The target is the tRNA threonylcarbamoyladenosine biosynthesis protein TsaE from Actinomycetes, possibly just one domain of it.

Target sequence: MQQFGLKLAANLQIGDLIILEGPLGAGKTRLAQSIGKGLLVKSEITSPTFVIVKNYQGRTPFIHADAYRLLDSPIGGLQDLDLDTENSVTVVEWGKNFANQLNDQYLQITISIIDEFKRELKVSSVGERWKSLNL

Starting nanobody, numbered sequentially rather than by an antibody scheme: QVQLQESGGGLVQAGGSLRLSCAASGYILRIEAAGWYRQAPGKEREFVAAITSGGRTNYADSVKGRFTISRDNAKNTVYLQMNSLKPEDTAVYYCAALIFNLEAGVYWGQGTQVTVSS

A model of the two together, with the target as the first chain:
Amino acid sequence: MQQFGLKLAANLQIGDLIILEGPLGAGKTRLAQSIGKGLLVKSEITSPTFVIVKNYQGRTPFIHADAYRLLDSPIGGLQDLDLDTENSVTVVEWGKNFANQLNDQYLQITISIIDEFKRELKVSSVGERWKSLNL
Amino acid sequence: QVQLQESGGGLVQAGGSLRLSCAASGYILRIEAAGWYRQAPGKEREFVAAITSGGRTNYADSVKGRFTISRDNAKNTVYLQMNSLKPEDTAVYYCAALIFNLEAGVYWGQGTQVTVSS
């Protein structure tokens, strides 16, 4: 998990959108933390569940959001939160249903629980930005 | 193991210049990204500047136009040229890097003091 996040972070640039999917406890927040660590974010990256969005500064601005509480919201989703995704690397946990509100191009990482010690990561992408990704 | 060592700090008068170095030692295949942070007494550590392996740079607003980050890949060293120094720049400066060897890792130096007198 951590090695994948660090290696992904080496490929990231301002404007990139990463969507994290998977069941509760699959490791979405840990993967987001590894990505932020690889972007040289010093601050402790903590779950944004109650505040929905947290902003950090690494080698790029870094937005960590958790859209779980918005899944049944009448407010129309993450777009209404005025996120500066054009000038940041953005990672959204539970963000699948909101991805196209934020960017035409994104990388989705789906985490499956194999057993107590193993996770499987499925990587899918939308757009030309991500077609040459080599991890 | 991989270690980062800062050097070049010291005491300088306002308006002066210093050049910090961050040398990476150990088994290193490449430095993917590196940056500088600083921490003044009683304050949180704050971002100063970063550079990627591709040469892209990013700076905090408070240092833009005065500080320049650069790297020398042959020496595994990252530099911070600090010009037009102000008393507000007084802090311990830390370097950090994303370094690939057998695996990826993020490393921090132990810091170097920069003191700018008025």

All structures and effects on binding below were computed from modelled complexes, and none was measured.

## Design 1: position 96

The first substitution was A to F at position 96, in CDR3, and predicted affinity fell sharply. The binder's A96 had only grazed target L40, and with F the model could not place the nanobody reliably. The aromatic ring may have needed more room than the site offered. The starting sequence remained the working design.

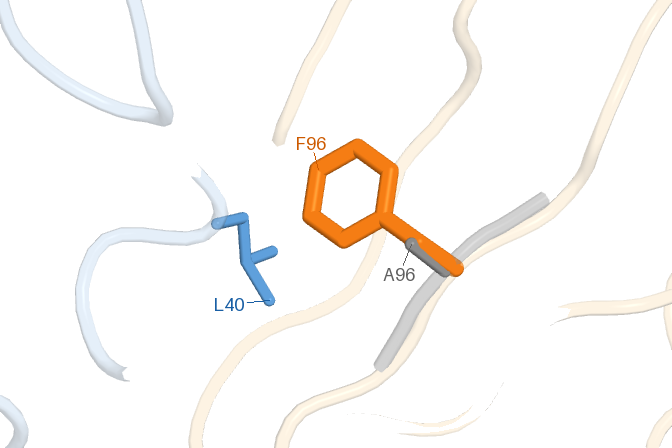
A to F at position 96 near target L40, overlaid on the earlier pose, with the old side chain gray, the new one orange and target residues blue. Dashes in these pictures mark polar contacts in a single prediction; the text follows the consensus of the predictions, so the two can differ.

## Design 2: position 98

Changing L to Y at position 98, also in CDR3, was expected to hurt badly. L98 had rested against target L6, A10 and G38, and no dependable complex emerged with Y. That nonpolar helical patch probably suited leucine better than a longer ring with a polar tip. The substitution was dropped.

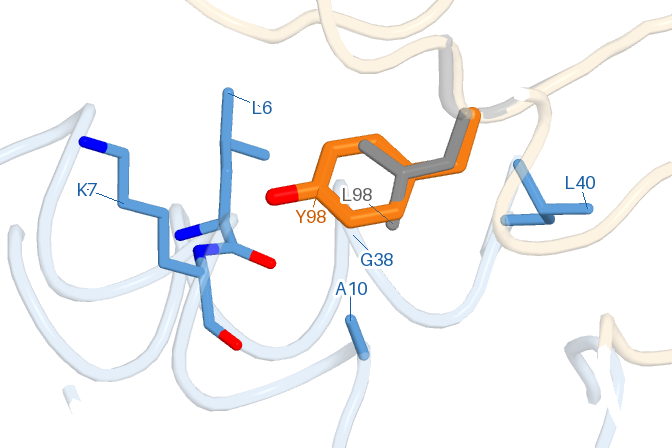
L to Y at position 98, overlaid on the earlier pose, with target L6, K7, A10, G38 and L40.

## Design 3: positions 52 and 100

This design combined T to E at position 52 in CDR2 with F to L at position 100 in CDR3, and it outperformed the start in silico. T52 had packed against target R59, and E52 kept that contact while adding a salt bridge. F100 had leaned on target K7, whereas L100 only brushed target A10. Charge pairing was a plausible source of the gain, though neither substitution was tested alone. Both entered the working design.

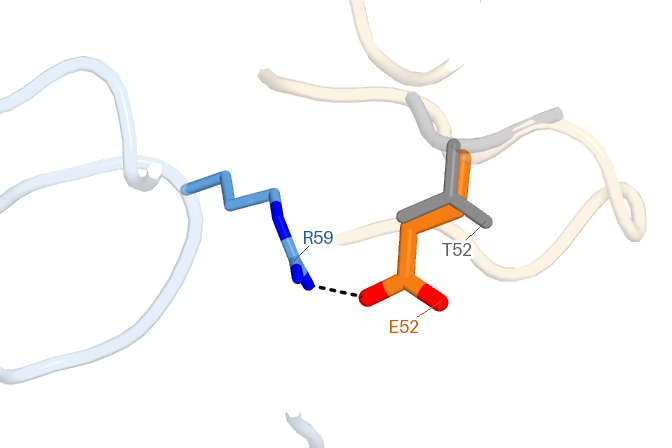
T to E at position 52, with target R59.

## Design 4: positions 58 and 106

With N to S at position 58 in CDR2 and V to Y at position 106 in CDR3, the nanobody was far less likely to bind, by the model. N58 had hydrogen-bonded to the backbone of target R59, and V106 had sat against target K37 and L40. The variant's placement was too uncertain to read. Serine may have been too short for the bond, or tyrosine too large for its site. Neither was kept.

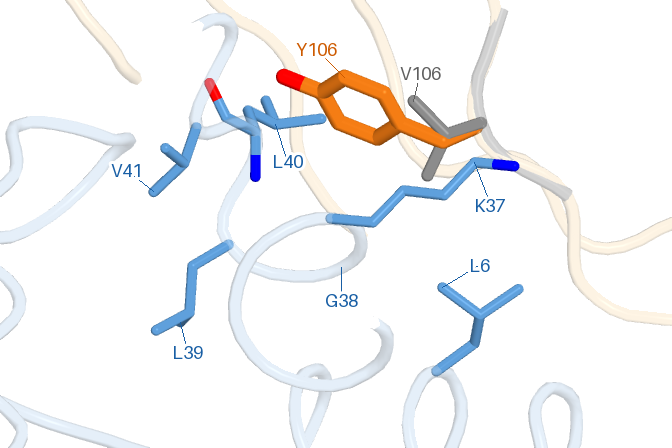
V to Y at position 106, overlaid on the earlier pose, with target L6 and the stretch from K37 to V41.

## Design 5: positions 34 and 105

Next came A to D at position 34 in CDR1 and G to P at position 105 in CDR3. Predicted affinity fell steeply, and the pair was discarded. A34 had lain just within reach of target L40, and G105 of target L6, but the variant had no trustworthy binding mode. Aspartate could have put a charge in nonpolar surroundings, while proline could have blocked a backbone shape that glycine allowed.

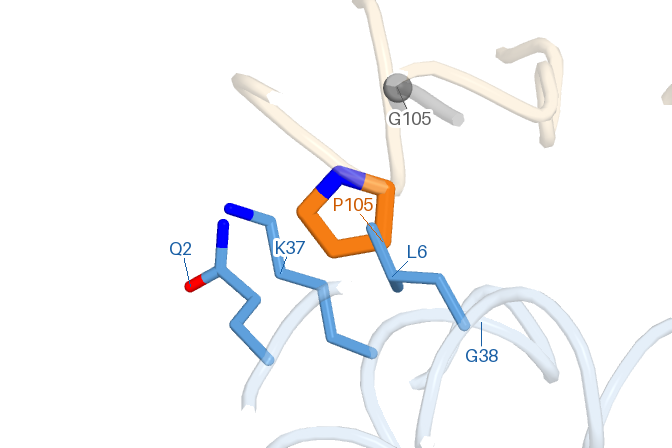
G to P at position 105, overlaid on the earlier pose, with target Q2, L6, K37 and G38.

## Design 6: positions 52 and 105

Reverting E to T at position 52, together with G to H at position 105, underperformed by a wide margin in silico. The model could not settle on a complex. Threonine could not form the salt bridge to target R59, but the starting nanobody had managed with T52, so suspicion fell more on histidine crowding the spot beside target L6. The working design kept E52 and G105.

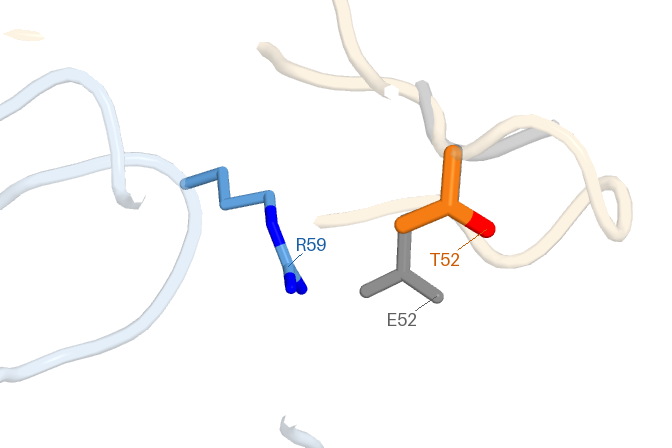
E to T at position 52, with target R59.

## Design 7: positions 58 and 103

N to L at position 58 and E to A at position 103, in CDR3, were together expected to hurt considerably. L58 lost the hydrogen bond to the backbone of target R59 and merely skimmed target Q57, R59, T60 and P61. E103 had packed against and hydrogen-bonded to target Q3, which A103 scarcely reached. Two polar contacts had gone with little in return, which probably explained the loss. Neither substitution went forward.

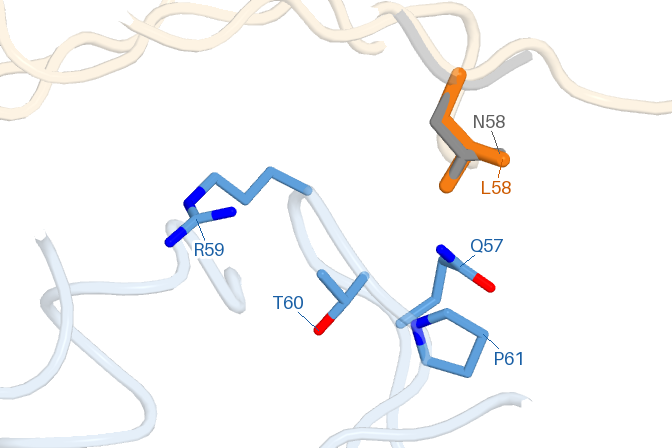
N to L at position 58, with target Q57, R59, T60 and P61.

## Design 8: positions 32 and 33

Two CDR1 neighbors changed, E to V at position 32 and A to L at position 33, leaving a design much less likely to bind, by the model. E32 had packed against target A10, and A33 had lightly touched target L40 and R59. No reliable arrangement was found afterward. Leucine may have overfilled its space, though valine could also have been responsible. Both were set aside.

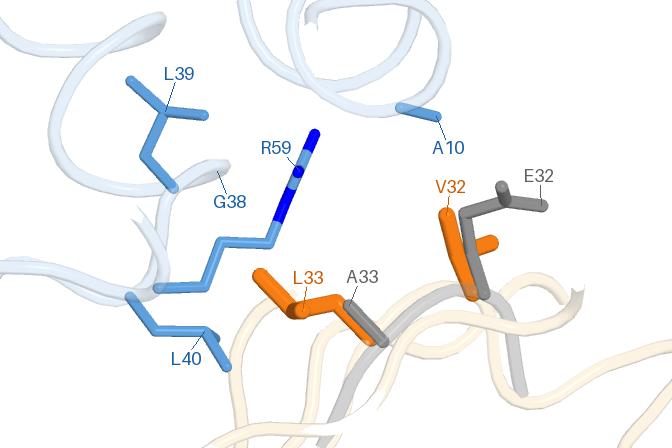
E to V at position 32 and A to L at position 33, overlaid on the earlier pose, with target A10, G38, L39, L40 and R59.

## Design 9: positions 33 and 104

With A to S at position 33 and A to W at position 104 in CDR3, predicted affinity rose. S33 remained a marginal contact, now near target G38 as well as L40 and R59. W104 preserved the alanine's backbone hydrogen bond to target Q3 and extended its packing from target L6 to K7 and A10. A broad ring covering more of the helix seemed the likelier contributor, although the two substitutions were not separated. Both joined the working design.

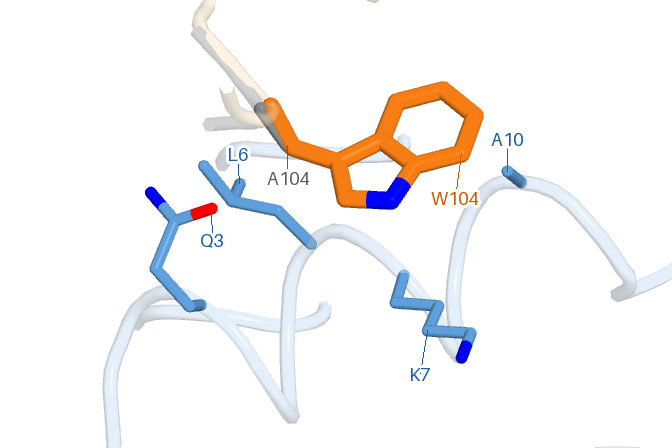
A to W at position 104, with target Q3, L6, K7 and A10.

## Design 10: positions 54 and 104

Pairing G to N at position 54 in CDR2 with W to P at position 104 underperformed the working design in silico. Position 54 had no lasting contact with the target either way. P104 retained only target L6, losing K7, A10 and the backbone bond to Q3. Elsewhere, binder E103 gained a hydrogen bond to target Q3, while binder L98 lost target G38. Thinner packing may have mattered, but so might the loss of glycine flexibility. The pair was not kept.

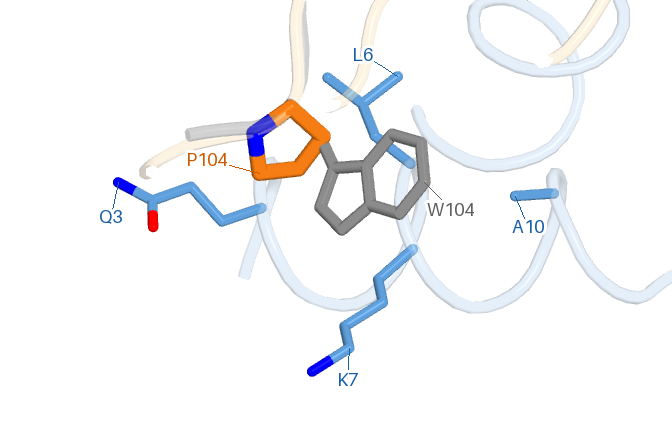
W to P at position 104, with target Q3, L6, K7 and A10.

## Design 11: positions 98 and 105

L to I at position 98 plus G to Y at position 105 was expected to hurt greatly, and was dropped. L98 had been packing against target A10 and G38, with G105 just touching target L6, and the variant could not be positioned with confidence. Isoleucine's different branching may have fitted poorly. This was also the third replacement of G105 to accompany a large loss, suggesting little tolerance there, although each had come with another substitution.

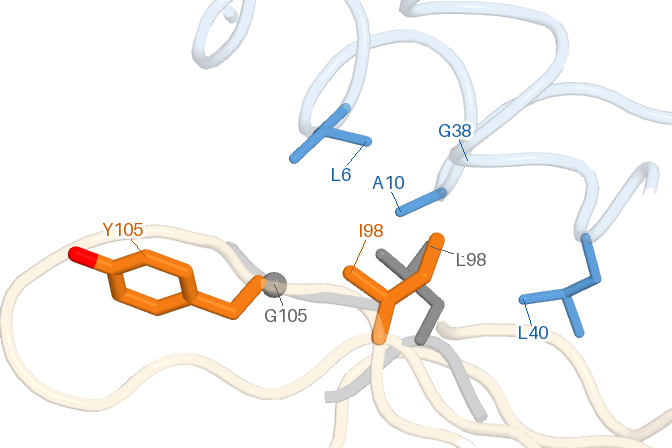
L to I at position 98 and G to Y at position 105, with target L6, A10, G38 and L40.

## Design 12: positions 33 and 103

After S to T at position 33 and E to I at position 103, the nanobody was less likely to bind, by the model. T33 pressed more closely on target L40 and R59 than serine had, I103 still packed against target Q3, and binder L98 picked up target L6. These contacts did not explain the decline, though position 33 may have had room only for the smallest side chains. The working design stayed as it was.

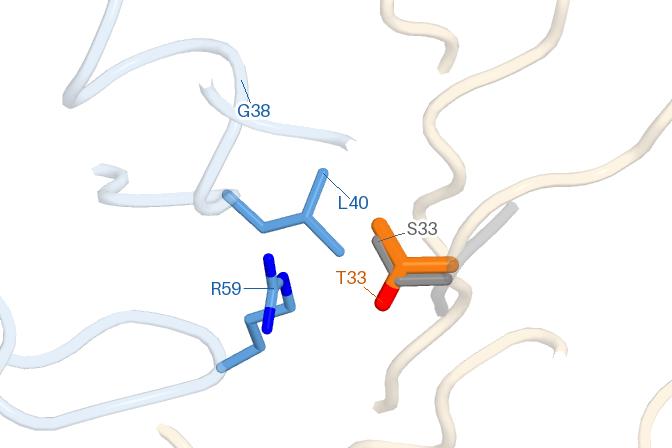
S to T at position 33, with target G38, L40 and R59.

## Design 13: position 96

A to F at position 96 was tried again on the current working design, and predicted affinity fell, though less severely than before. This time F96 packed against target L40, which alanine had hardly reached, and binder Y37 gained a hydrogen bond to the backbone of target K42. The added contacts did not account for the result, but strain from the bulky ring would fit both attempts. A96 was retained.

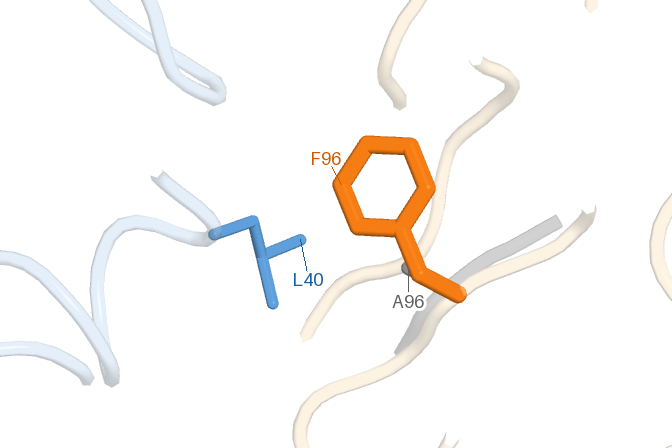
A to F at position 96, with target L40.

## Design 14: position 103

On its own, E to Y at position 103 left predicted affinity about level. Both side chains packed against target Q3, which suggested that a negative charge was not essential here. With nothing gained, the working design kept E103.

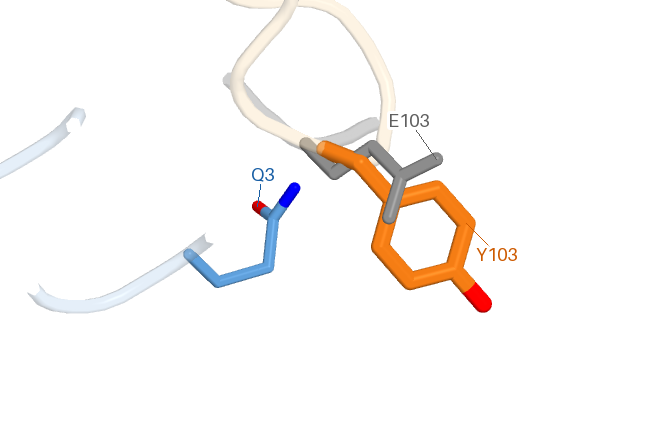
E to Y at position 103, with target Q3.

## Design 15: positions 32 and 104

E to D at position 32 with W to P at position 104 performed about as well as the working design in silico. D32 kept the contact with target A10. P104 packed against target Q3 and L6 but gave up K7, A10 and the backbone bond, while binder L100 now packed against target A10. That may have compensated, so tryptophan did not appear indispensable, and proline alone could not safely be blamed for the loss in design 10. Neither substitution was adopted.

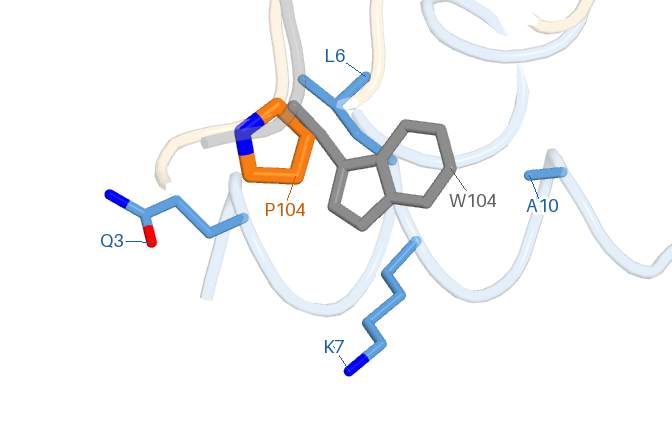
W to P at position 104, with target Q3, L6, K7 and A10.

## Design 16: position 35

G to V at position 35, in CDR1, was expected to help. Glycine had made only a glancing contact with target L40, whereas valine packed against both L40 and R59. Framework R45 on the binder also gained a hydrogen bond to target S43. A compact nonpolar side chain probably filled a gap, and as the only substitution it could take the credit. It entered the working design.

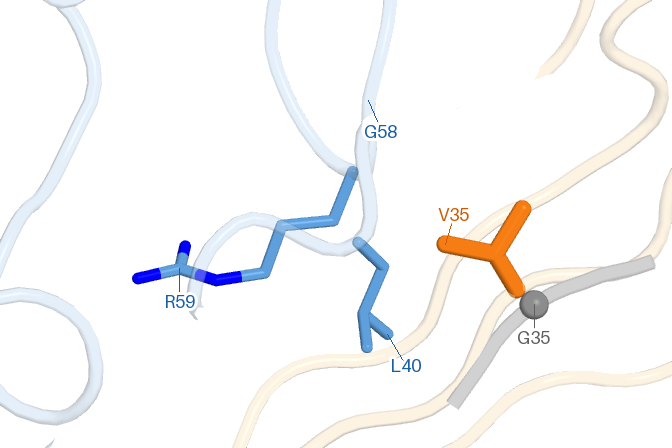
G to V at position 35, with target L40, G58 and R59.

## What the predictions favor

Design 16 was the best overall, with a confidently modelled interface and a predicted affinity far above the start. It carried S33, V35, E52, L100 and W104.

Final sequence: QVQLQESGGGLVQAGGSLRLSCAASGYILRIESAVWYRQAPGKEREFVAAIESGGRTNYADSVKGRFTISRDNAKNTVYLQMNSLKPEDTAVYYCAALILNLEWGVYWGQGTQVTVSS

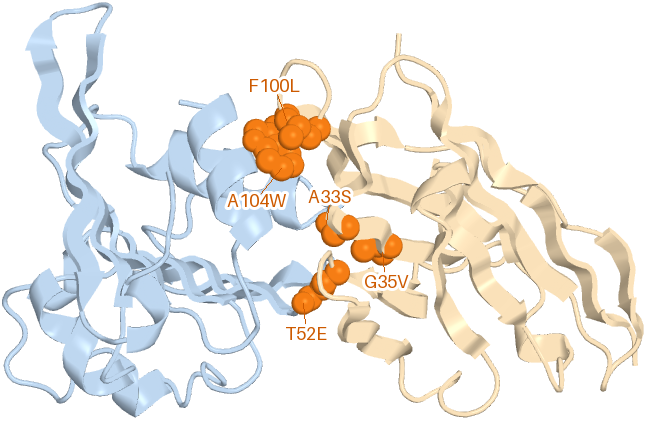
The final complex, with the target pale blue, the binder pale orange and the side chains that differ from the start as orange spheres.

On the target's helices, the predictions favored nonpolar cover: binder L98 against target A10 and G38, V106 against target K37 and L40, and W104 across target L6, K7 and A10 with a backbone bond to Q3. Binder positions 32 and 103 added packing on target A10 and Q3, and each tolerated an alternative.

The target's loops suited a mixture of packing and polar contacts. Target R59 took an acidic partner in binder E52, a backbone hydrogen bond from N58, and packing from A50 and V35, the last also filling space beside target L40. The framework contributed throughout, with binder Y37 bonding to the backbone of target L40 and Q57, F47 resting on Q57, and R45 and W108 lying against K42, despite the like charges of R45 and K42.

The clearest things to avoid were aromatic rings at binder positions 96 and 98. Evidence from paired substitutions also argued for keeping G105, N58 and small residues at 33 and 34. Extra contacts alone did not ensure better predicted binding, since several light contacts seemed to have little room to spare.